Side-chain replacements in an antibody Fv against an Apibacter DUF1508 protein

The surface that the antibody covered on its target, a DUF1508 domain-containing protein from Apibacter, consisted mostly of strands and loops, with a little helix. It offered a mixture of aromatic, aliphatic, polar and charged side chains.

Target: MFEIFKDKEGAFFFRLKEKNGQIILESDGYTQKTNCQKGISSVKRNSKNEDRFEVKQASNKKWMFSLKSGNGQLVGTSSYFDSETDAKNGVRTVMKTAPVSETVDLSK

Starting Fv: VH: QVQLVQSGAEVKKPGASVKVSCKAFGYTFLRYLIHWVRQAPGQGLEWVGWILPRFDWEKYAQKFQGRVTMTRDTSISTAYMELSRLRSDDTAVYYCARMSLNPEGHPNPVWGQGTMVTVSS VL: DIQMTQSPSSVSASVGDRVTIACRASQDHNVIVNWYQQRPGKAPQLLIYADSNLDSGVPSRFSGSGSGTDFTLTINSLQPEDFATYYCQQSNFYGSTFGGGTKLEIK

The predicted pose of the binder on its target:
């Protein structure tokens, strides 16, 4: 499930939650809600292509991934994972669930 | 108010290193990229690199690979750029800037005030 | 790195003139271009994002166009406050590049 929310300066963000409520993907900030909604559509399109994901180990030794558009724009970043395998499983979860996920607007 | 506040001017000799700080106020530091951009006196803007503070994930312009390191301390919402083996042609104003890379293409920029780094013998 | 070639490097013009500034990317990788205005001693300010979109609060005399590798900033009916330096920028997750700049001077 995608959620749209605002931070304290009024910028719009989205996050993708798994059924257990864990956040698996988060966006960068958007100036307008309509563009944040387009960002969710971008996740749905780009998540179908595994090549648009990059798995990396962070400096704290945990693992994470990014999702990029075809022109290299940053569509979203993951939460931390304890292993490379868990991060790769996270990639597959996003690929499977994002295209069919509904959106809830919490920014009202 | 959203603001980036940079450390003060520095004078360095060739071969030294400089570390410029950039403290963020008024927004969620972890959720935005911080770019570093420099401008030599009378010259154009030159991108040095960016860091994604949440993951300590960075990219550098090819010209600076091997000489630049970008880091952050998330507990004080501060980004750092360290440039080593300084040369006279590294003399410039160094800016930090919050800029988005989202699919909308809008950078949503916030610029620091700049830090003058002078490299002279 | 993608190179951004900006031309001309300077333009001398009068209030009321129309000015066109060009920017060319070295490669066609679906480049997205932003345009900035910089006044002396100040940080750059966004004018145009994603090739042609006017940023909030920017006067309508500014417009952007282009696609592929060729991009243009046009200023219609120059005002005294428009005499500044202009930069194009491309950015993506792999890096960013600015054009060399165009200094717009009063004739």
């Amino acid at each position: 499930m995608f959620e749209i929310f605002k931070d304290k300066e009024g910028a719009f963000f989205f996050r993708l939650k798994e059924k257990n409520g864990q956040i698996i993907l988060e966006s960068d900030g958007y100036t307008q809600k309509t563009n944040c909604q387009k960002g969710i559509s971008s996740v749905k399109r780009n998540s179908k292509n595994e090549d648009r994901f990059e798995v990396k180990q962070a400096s704290n030794k945990k693992w994470m991934f990014s999702l990029k558009s075809g022109n290299g724009q940053l569509v979203g970043t993951s939460s931390y994972f304890d292993s490379e395998t868990d991060a790769k499983n996270g990639v597959r979860t996003v690929m499977k669930t994002a295209p069919v996920s509904e959106t809830v607007d919490l920014s009202k | 108010q959203v603001q980036l506040v940079q450390s003060g001017a520095e004078v360095k000799k060739p071969g030294a290193s400089v570390k410029v700080s950039c403290k963020a106020f008024g927004y969620t530091f972890l959720r935005y990229l911080i770019h570093w951009v420099r401008q030599a006196p009378g010259q154009g803007l030159e991108w040095v690199g960016w860091i994604l503070p949440r993951f300590d994930w960075e990219k550098y312009a090819q010209k600076f690979q091997g000489r630049v390191t970008m880091t952050r301390d998330t507990s004080i919402s501060t980004a750092y750029m360290e440039l080593s083996r300084l040369r006279s042609d590294d003399t410039a104003v160094y800016y930090c800037a919050r800029m988005s890379l989202n699919p909308e293409g809008h950078p949503n920029p916030v610029w620091g005030q700049g830090t003058m780094v002078t490299v002279s013998s | 790195d993608i190179q951004m070639t900006q031309s001309p490097s300077s333009v001398s013009a009068s209030v009321g003139d129309r000015v066109t500034i060009a920017c060319r990317a070295s490669q066609d990788h679906n480049v997205i271009v932003n345009w900035y205005q910089q006044r002396p001693g100040k940080a750059p300010q966004l004018l145009i994002y994603a090739d042609s979109n006017l940023d909030s609060g920017v006067p309508s005399r500014f417009s952007g166009s282009g696609s592929g590798t060729d991009f243009t900033l046009t200023i219609n009916s120059l005002q005294p406050e428009d005499f500044a330096t202009y930069y194009c920028q491309q950015s993506n997750f792999y890096g960013s590049t600015f054009g060399g700049g165009t200094k717009l001077e009063i004739k």

All structures and binding effects described here were computed, and none is an experimental measurement. Residues are numbered sequentially along each chain, not by an antibody scheme. Antibody residues are marked heavy or light, and unmarked ones belong to the target. Each variant was built on and compared with the baseline, the best design up to that point.

The first replacement was heavy E104Q in CDR-H3, where the glutamate lay against Y30 and N35 and hydrogen-bonded to T31 and N35. The variant ranked far lower than the starting design. It could not be placed reliably on the target, so no contacts were available to explain why so conservative a change cost so much.

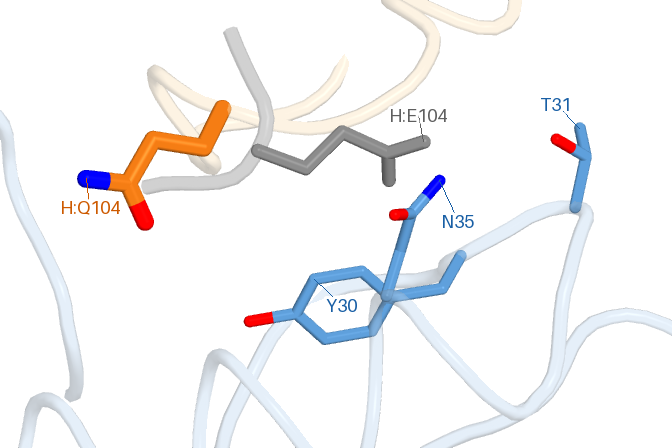
Heavy E104Q beside target Y30, T31 and N35, with the old side chain gray, the new one orange and target residues blue. In every panel, a dashed line is a polar contact in that particular model; the text counts only contacts that most of the models share.

In CDR-L3, light F93I replaced a phenylalanine that rested on K68 and L74 and shared a backbone hydrogen bond with G72. This variant was predicted to bind more tightly and became the baseline. Isoleucine kept those contacts and also packed against G72, while light Y94 gained a hydrogen bond to K68. The smaller, branched side chain probably fitted this target loop better, although CDR-H2 gave up contacts with S59, M64 and S66.

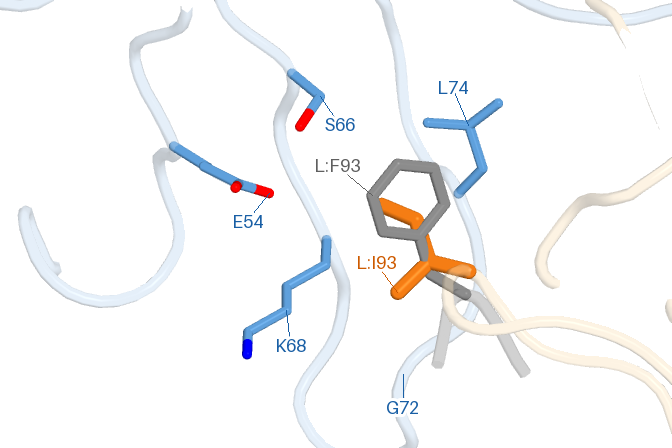
Light F93I with target E54, S66, K68, G72 and L74.

Heavy G26A was paired with heavy N102G. The CDR-H1 glycine only grazed K8 and E9, whereas the CDR-H3 asparagine hydrogen-bonded to the G29 backbone and leaned on Y30. The pair was predicted to be strongly deleterious. The alanine remained marginal, and the new glycine lost both of the asparagine's contacts. That loss, perhaps with added loop flexibility, was the likelier cause, though neither replacement was tested alone.

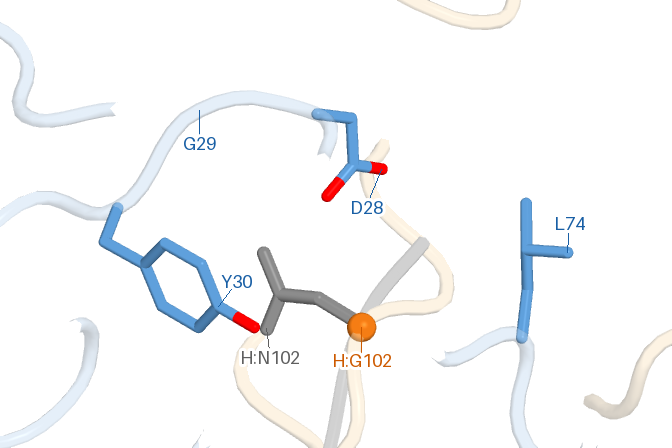
Heavy N102G with target D28, G29, Y30 and L74.

Heavy Y32M and heavy I34M both fell in CDR-H1, where the tyrosine touched F13 and G29 and the isoleucine had no lasting target contact. The variant ranked higher, and both replacements were carried forward. Heavy M32 kept the F13 contact, heavy M34 stayed out of the interface, and nearby heavy T28 gained hydrogen bonds and packing with D7. The flexible methionines may have let the loop settle differently, but their contributions could not be separated.

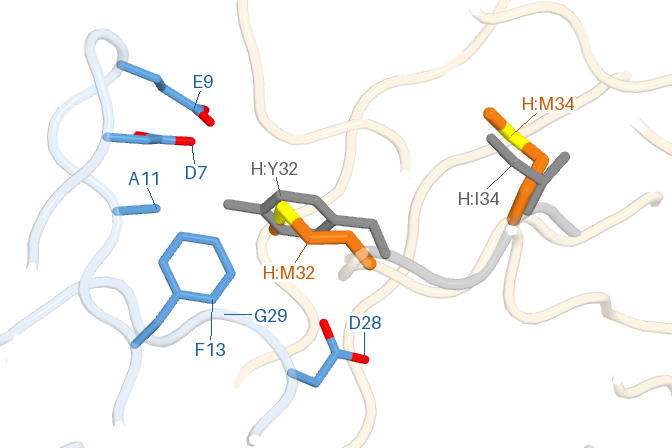
Heavy Y32M and heavy I34M with target D7, F13, G29 and neighbors.

Heavy E104G removed the glutamate side chain, which in this baseline sat against Y30 and N35. It was predicted to be neutral, and the baseline stood. Glycine made no stable contact, but heavy S100 and light N30 gained hydrogen bonds to the target backbone, possibly in compensation. The negative charge thus seemed dispensable here, leaving unexplained the large penalty for glutamine in the starting design.

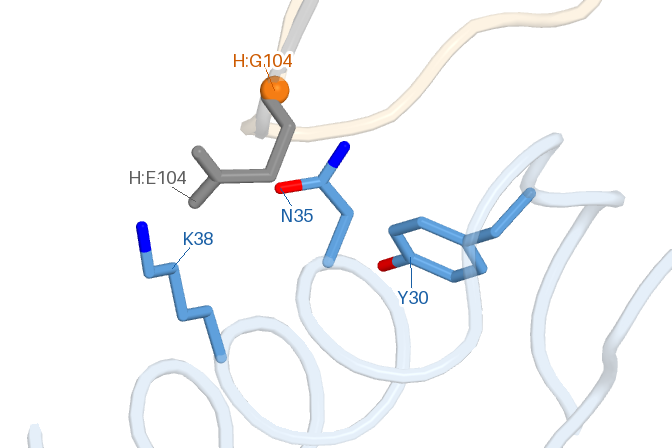
Heavy E104G with target Y30, N35 and K38.

The next variant joined heavy D56M to heavy N108Q. The CDR-H2 aspartate contacted S59, partly through a backbone hydrogen bond, and the CDR-H3 asparagine touched T31. It ranked about level with the baseline and was not kept. Methionine extended the contact to N60, and glutamine kept T31 while bonding to the G29 backbone. The cost of ordering longer side chains may have offset these additions.

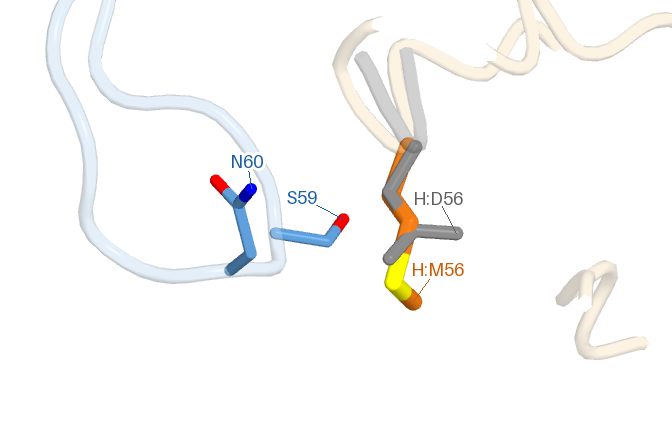
Heavy D56M with target S59 and N60.

Light I93H exchanged the isoleucine lying against K68, G72 and L74 for a polar ring. The resulting Fv was predicted to bind more weakly. Histidine retained L74 and the backbone bond to G72, and added a hydrogen bond to S66, but no longer packed against K68 or G72. Nonpolar fit was apparently worth more here than the new polar contact.

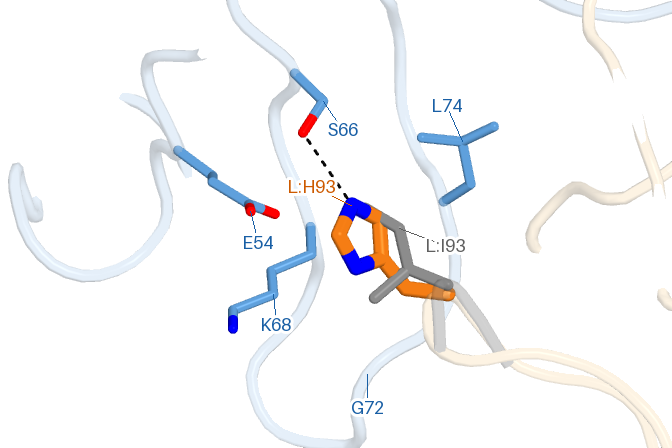
Light I93H with target E54, S66, K68, G72 and L74.

Heavy P103V altered a CDR-H3 proline in contact with Y30, S42 and V75. The ranking hardly moved, so proline stayed. Valine held on to Y30 and S42 but not V75, suggesting that another compact nonpolar residue could serve without proline's backbone constraint.

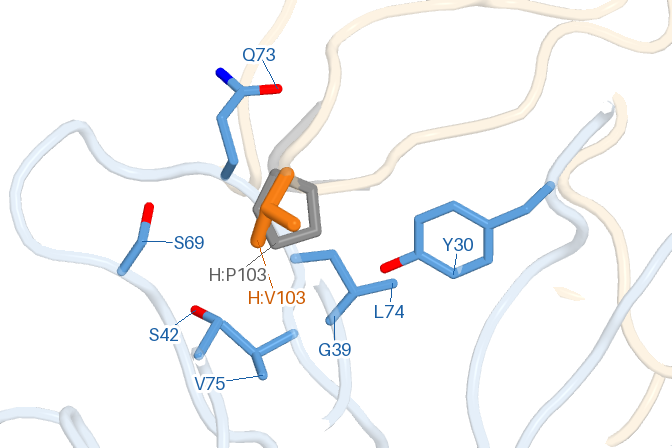
Heavy P103V with target Y30, S42, V75 and neighbors.

Heavy S100T and light Y94H each changed a hydrogen-bonding residue, the serine partnered with D28 and the tyrosine with K68. Together they were predicted to be deleterious. Threonine touched D28 without bonding to it, perhaps because its extra methyl group redirected the hydroxyl, and histidine had no persistent contact. Either replacement could have been responsible.

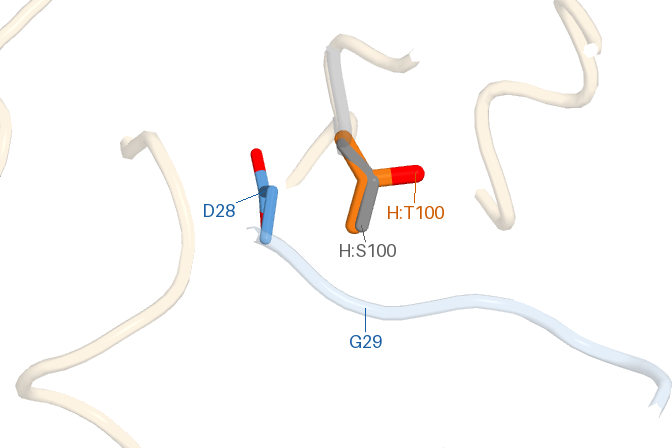
Heavy S100T with target D28 and G29.

In CDR-H2, heavy F55A removed a ring that spread across M64, T77, S78, S79 and Y80. The variant was predicted to bind about as tightly as the baseline, which was retained. Alanine still reached M64, and new hydrogen bonds involving backbone atoms linked the loop to Y80 and T77. These may have made up for the ring, which was evidently dispensable despite its broad footprint.

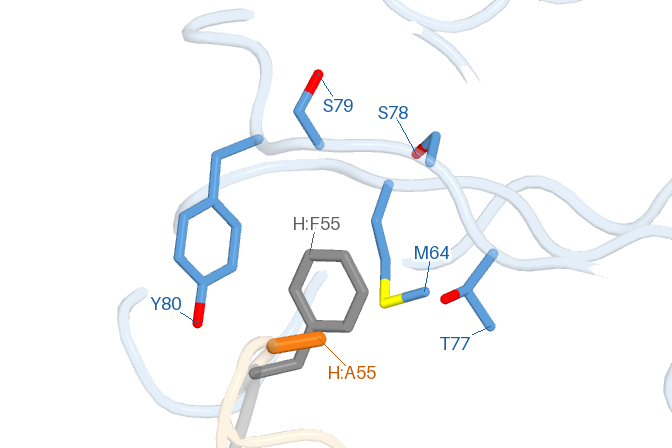
Heavy F55A with target M64, T77, S78, S79 and Y80.

Heavy S100K and light Y94R put positive charges in place of the serine bonded to D28 and the tyrosine bonded to K68. This combination ranked far lower. Lysine lay against G29 and formed no salt bridge with D28, arginine sat near the similarly charged K68, and heavy T28 lost contacts with D7 and F13. Repulsion and the missing D28 bond were both plausible causes.

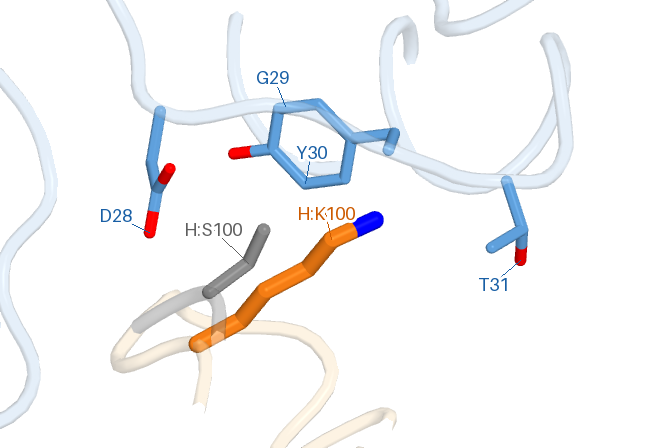
Heavy S100K with target D28, G29, Y30 and T31.

Light N92L changed a CDR-L3 asparagine that touched G72. Its predicted effect was neutral, and it was not adopted. Leucine reached both G72 and Q73, but light S91 lost its backbone hydrogen bond to Q73, so gain and loss may have cancelled.

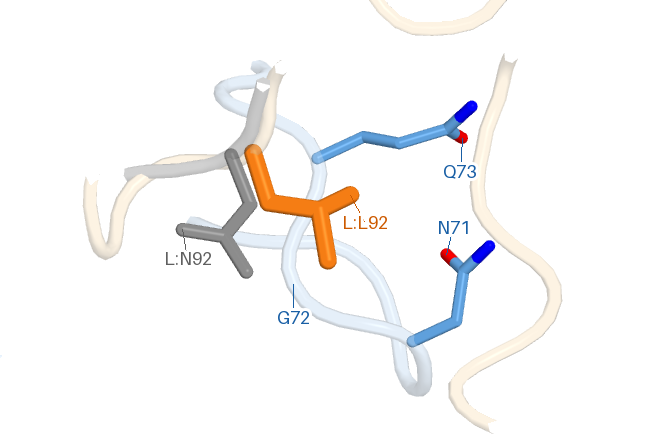
Light N92L with target N71, G72 and Q73.

Heavy Y27R and heavy R31F were made together in CDR-H1. The tyrosine rested on E9, while the arginine touched F5 and F13 and formed a salt bridge with E26, close to the positive R15. The variant was predicted to bind much more weakly. Heavy R27 approached the positive K8, and heavy F31 kept only F13. The heavy R98 salt bridge to E9 and the heavy S100 bond to D28 also disappeared. Disturbed charge pairing probably contributed, through either replacement or both.

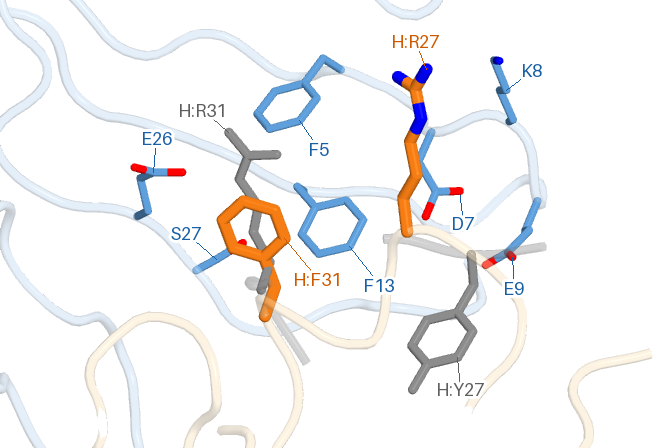
Heavy Y27R and heavy R31F with target K8, E9, F13, E26 and neighbors.

Heavy F55P and light Y94D replaced the phenylalanine covering M64 and T77 through Y80 and the tyrosine bonded to K68. The pair was predicted to be beneficial and entered the baseline. Proline preserved contact with M64, T77 and Y80, while aspartate had no consistent partner. Elsewhere, heavy R31 traded its salt bridge for hydrogen bonds to the E26 and S27 backbones and left the vicinity of R15. Proline may have stiffened CDR-H2, and a negative charge may have suited the surroundings of K68, but neither could be credited alone.

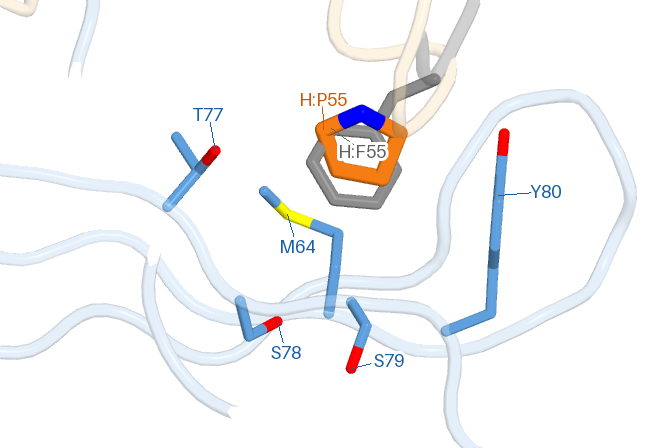
Heavy F55P with target M64, T77, S78, S79 and Y80.

Also in CDR-H2, heavy L52E and heavy R54M changed a leucine lying on T77 and an arginine that formed a salt bridge with E26 and touched Y80. The variant ranked far below the new baseline. No dependable model of its complex emerged. Removing a positive charge and adding a negative one near an acidic target residue offered a possible explanation, on chemical grounds only.

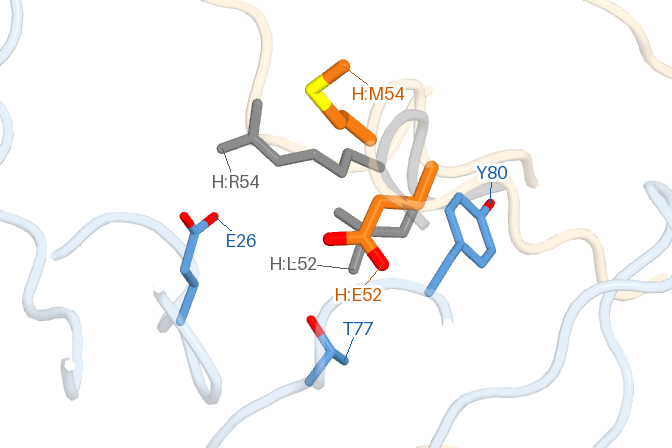
Heavy L52E and heavy R54M with target E26, T77 and Y80.

Heavy Y27R was then combined with heavy L101F. The tyrosine contacted E9, and the CDR-H3 leucine lay against L74 with its backbone bonded to D28. These replacements were predicted to be highly deleterious. The binding geometry was too uncertain to interpret. The ring may have crowded L74, but heavy Y27R had now appeared in two much lower-ranked variants and was also suspect.

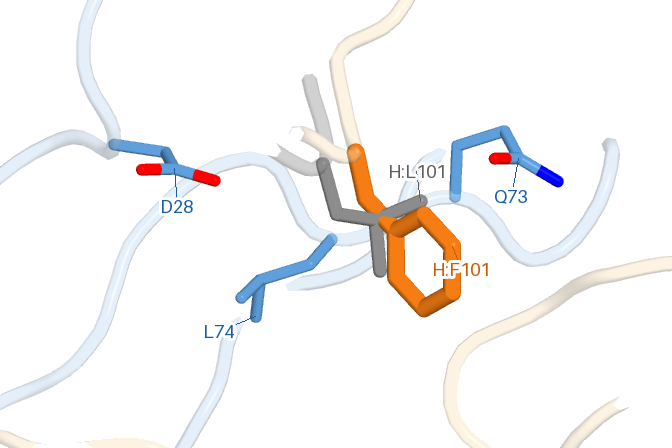
Heavy L101F with target D28, Q73 and L74.

Heavy E58L replaced a CDR-H2 glutamate that hydrogen-bonded to S59. Predicted binding was essentially unchanged, and glutamate was retained. Leucine simply rested against the same serine, which suggested that this position accepted either polar or nonpolar contact.

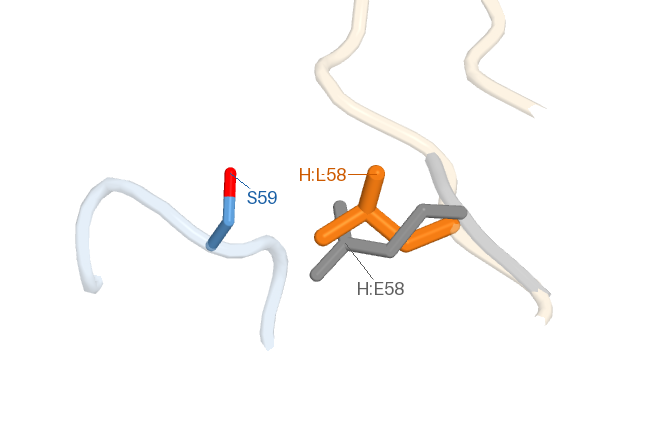
Heavy E58L with target S59.

Heavy N108K put a long, charged side chain where asparagine touched T31. It ranked lower than the baseline. Lysine found no regular partner, and although heavy G105 gained backbone bonds to T31, heavy L101 and heavy N102 lost their contacts with D28, G29 and Y30. Since glutamine had been tolerated here in a paired variant, charge more than length may have shifted CDR-H3.

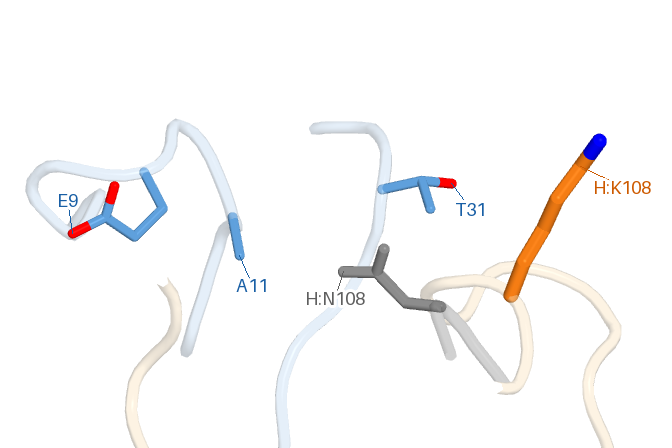
Heavy N108K with target E9, A11 and T31.

The best design overall carried heavy Y32M, I34M and F55P together with light F93I and Y94D. It ranked far higher than the starting Fv, and its interface was modelled with confidence.

Final Fv: VH: QVQLVQSGAEVKKPGASVKVSCKAFGYTFLRMLMHWVRQAPGQGLEWVGWILPRPDWEKYAQKFQGRVTMTRDTSISTAYMELSRLRSDDTAVYYCARMSLNPEGHPNPVWGQGTMVTVSS VL: DIQMTQSPSSVSASVGDRVTIACRASQDHNVIVNWYQQRPGKAPQLLIYADSNLDSGVPSRFSGSGSGTDFTLTINSLQPEDFATYYCQQSNIDGSTFGGGTKLEIK

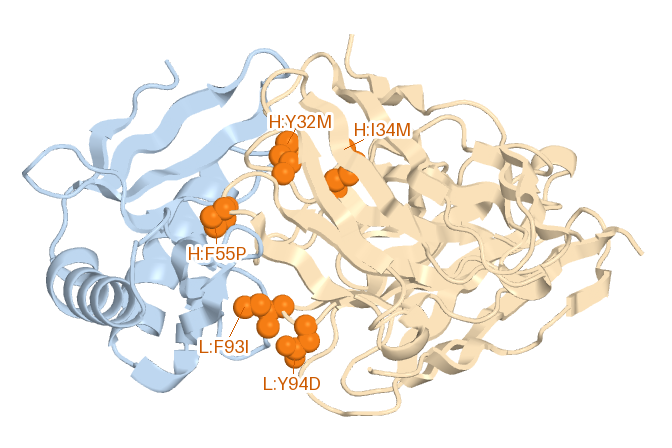
The final complex, with the target pale blue, the antibody pale orange and side chains that differ from the start as orange spheres.

Taken together, the predictions favored a CDR-H3 that followed target D28 through T31, with small polar residues at heavy 100 and 102 for hydrogen bonding, leucine at heavy 101 against L74, and a compact nonpolar residue at heavy 103 against Y30. The best design also kept heavy R54 and heavy R98 paired with E26 and E9, and heavy T28, R31 and M32 against F13. Most of these preferences rested on paired replacements or modelled contacts alone. The clearest individual preference was at light 93, where isoleucine against K68, G72 and L74 outranked both phenylalanine and histidine. A small residue sufficed at heavy 55, and heavy 56, heavy 58 and light 92 tolerated nonpolar replacements.

The predictions disfavored variants with new positive charge at heavy 27 or light 94, both near target lysines, or at heavy 100 or 108. They also went against glutamine at heavy 104, although glycine was tolerated there, and against variants that removed the arginines facing E26 or the side-chain hydrogen bonds from CDR-H3 to D28 and G29.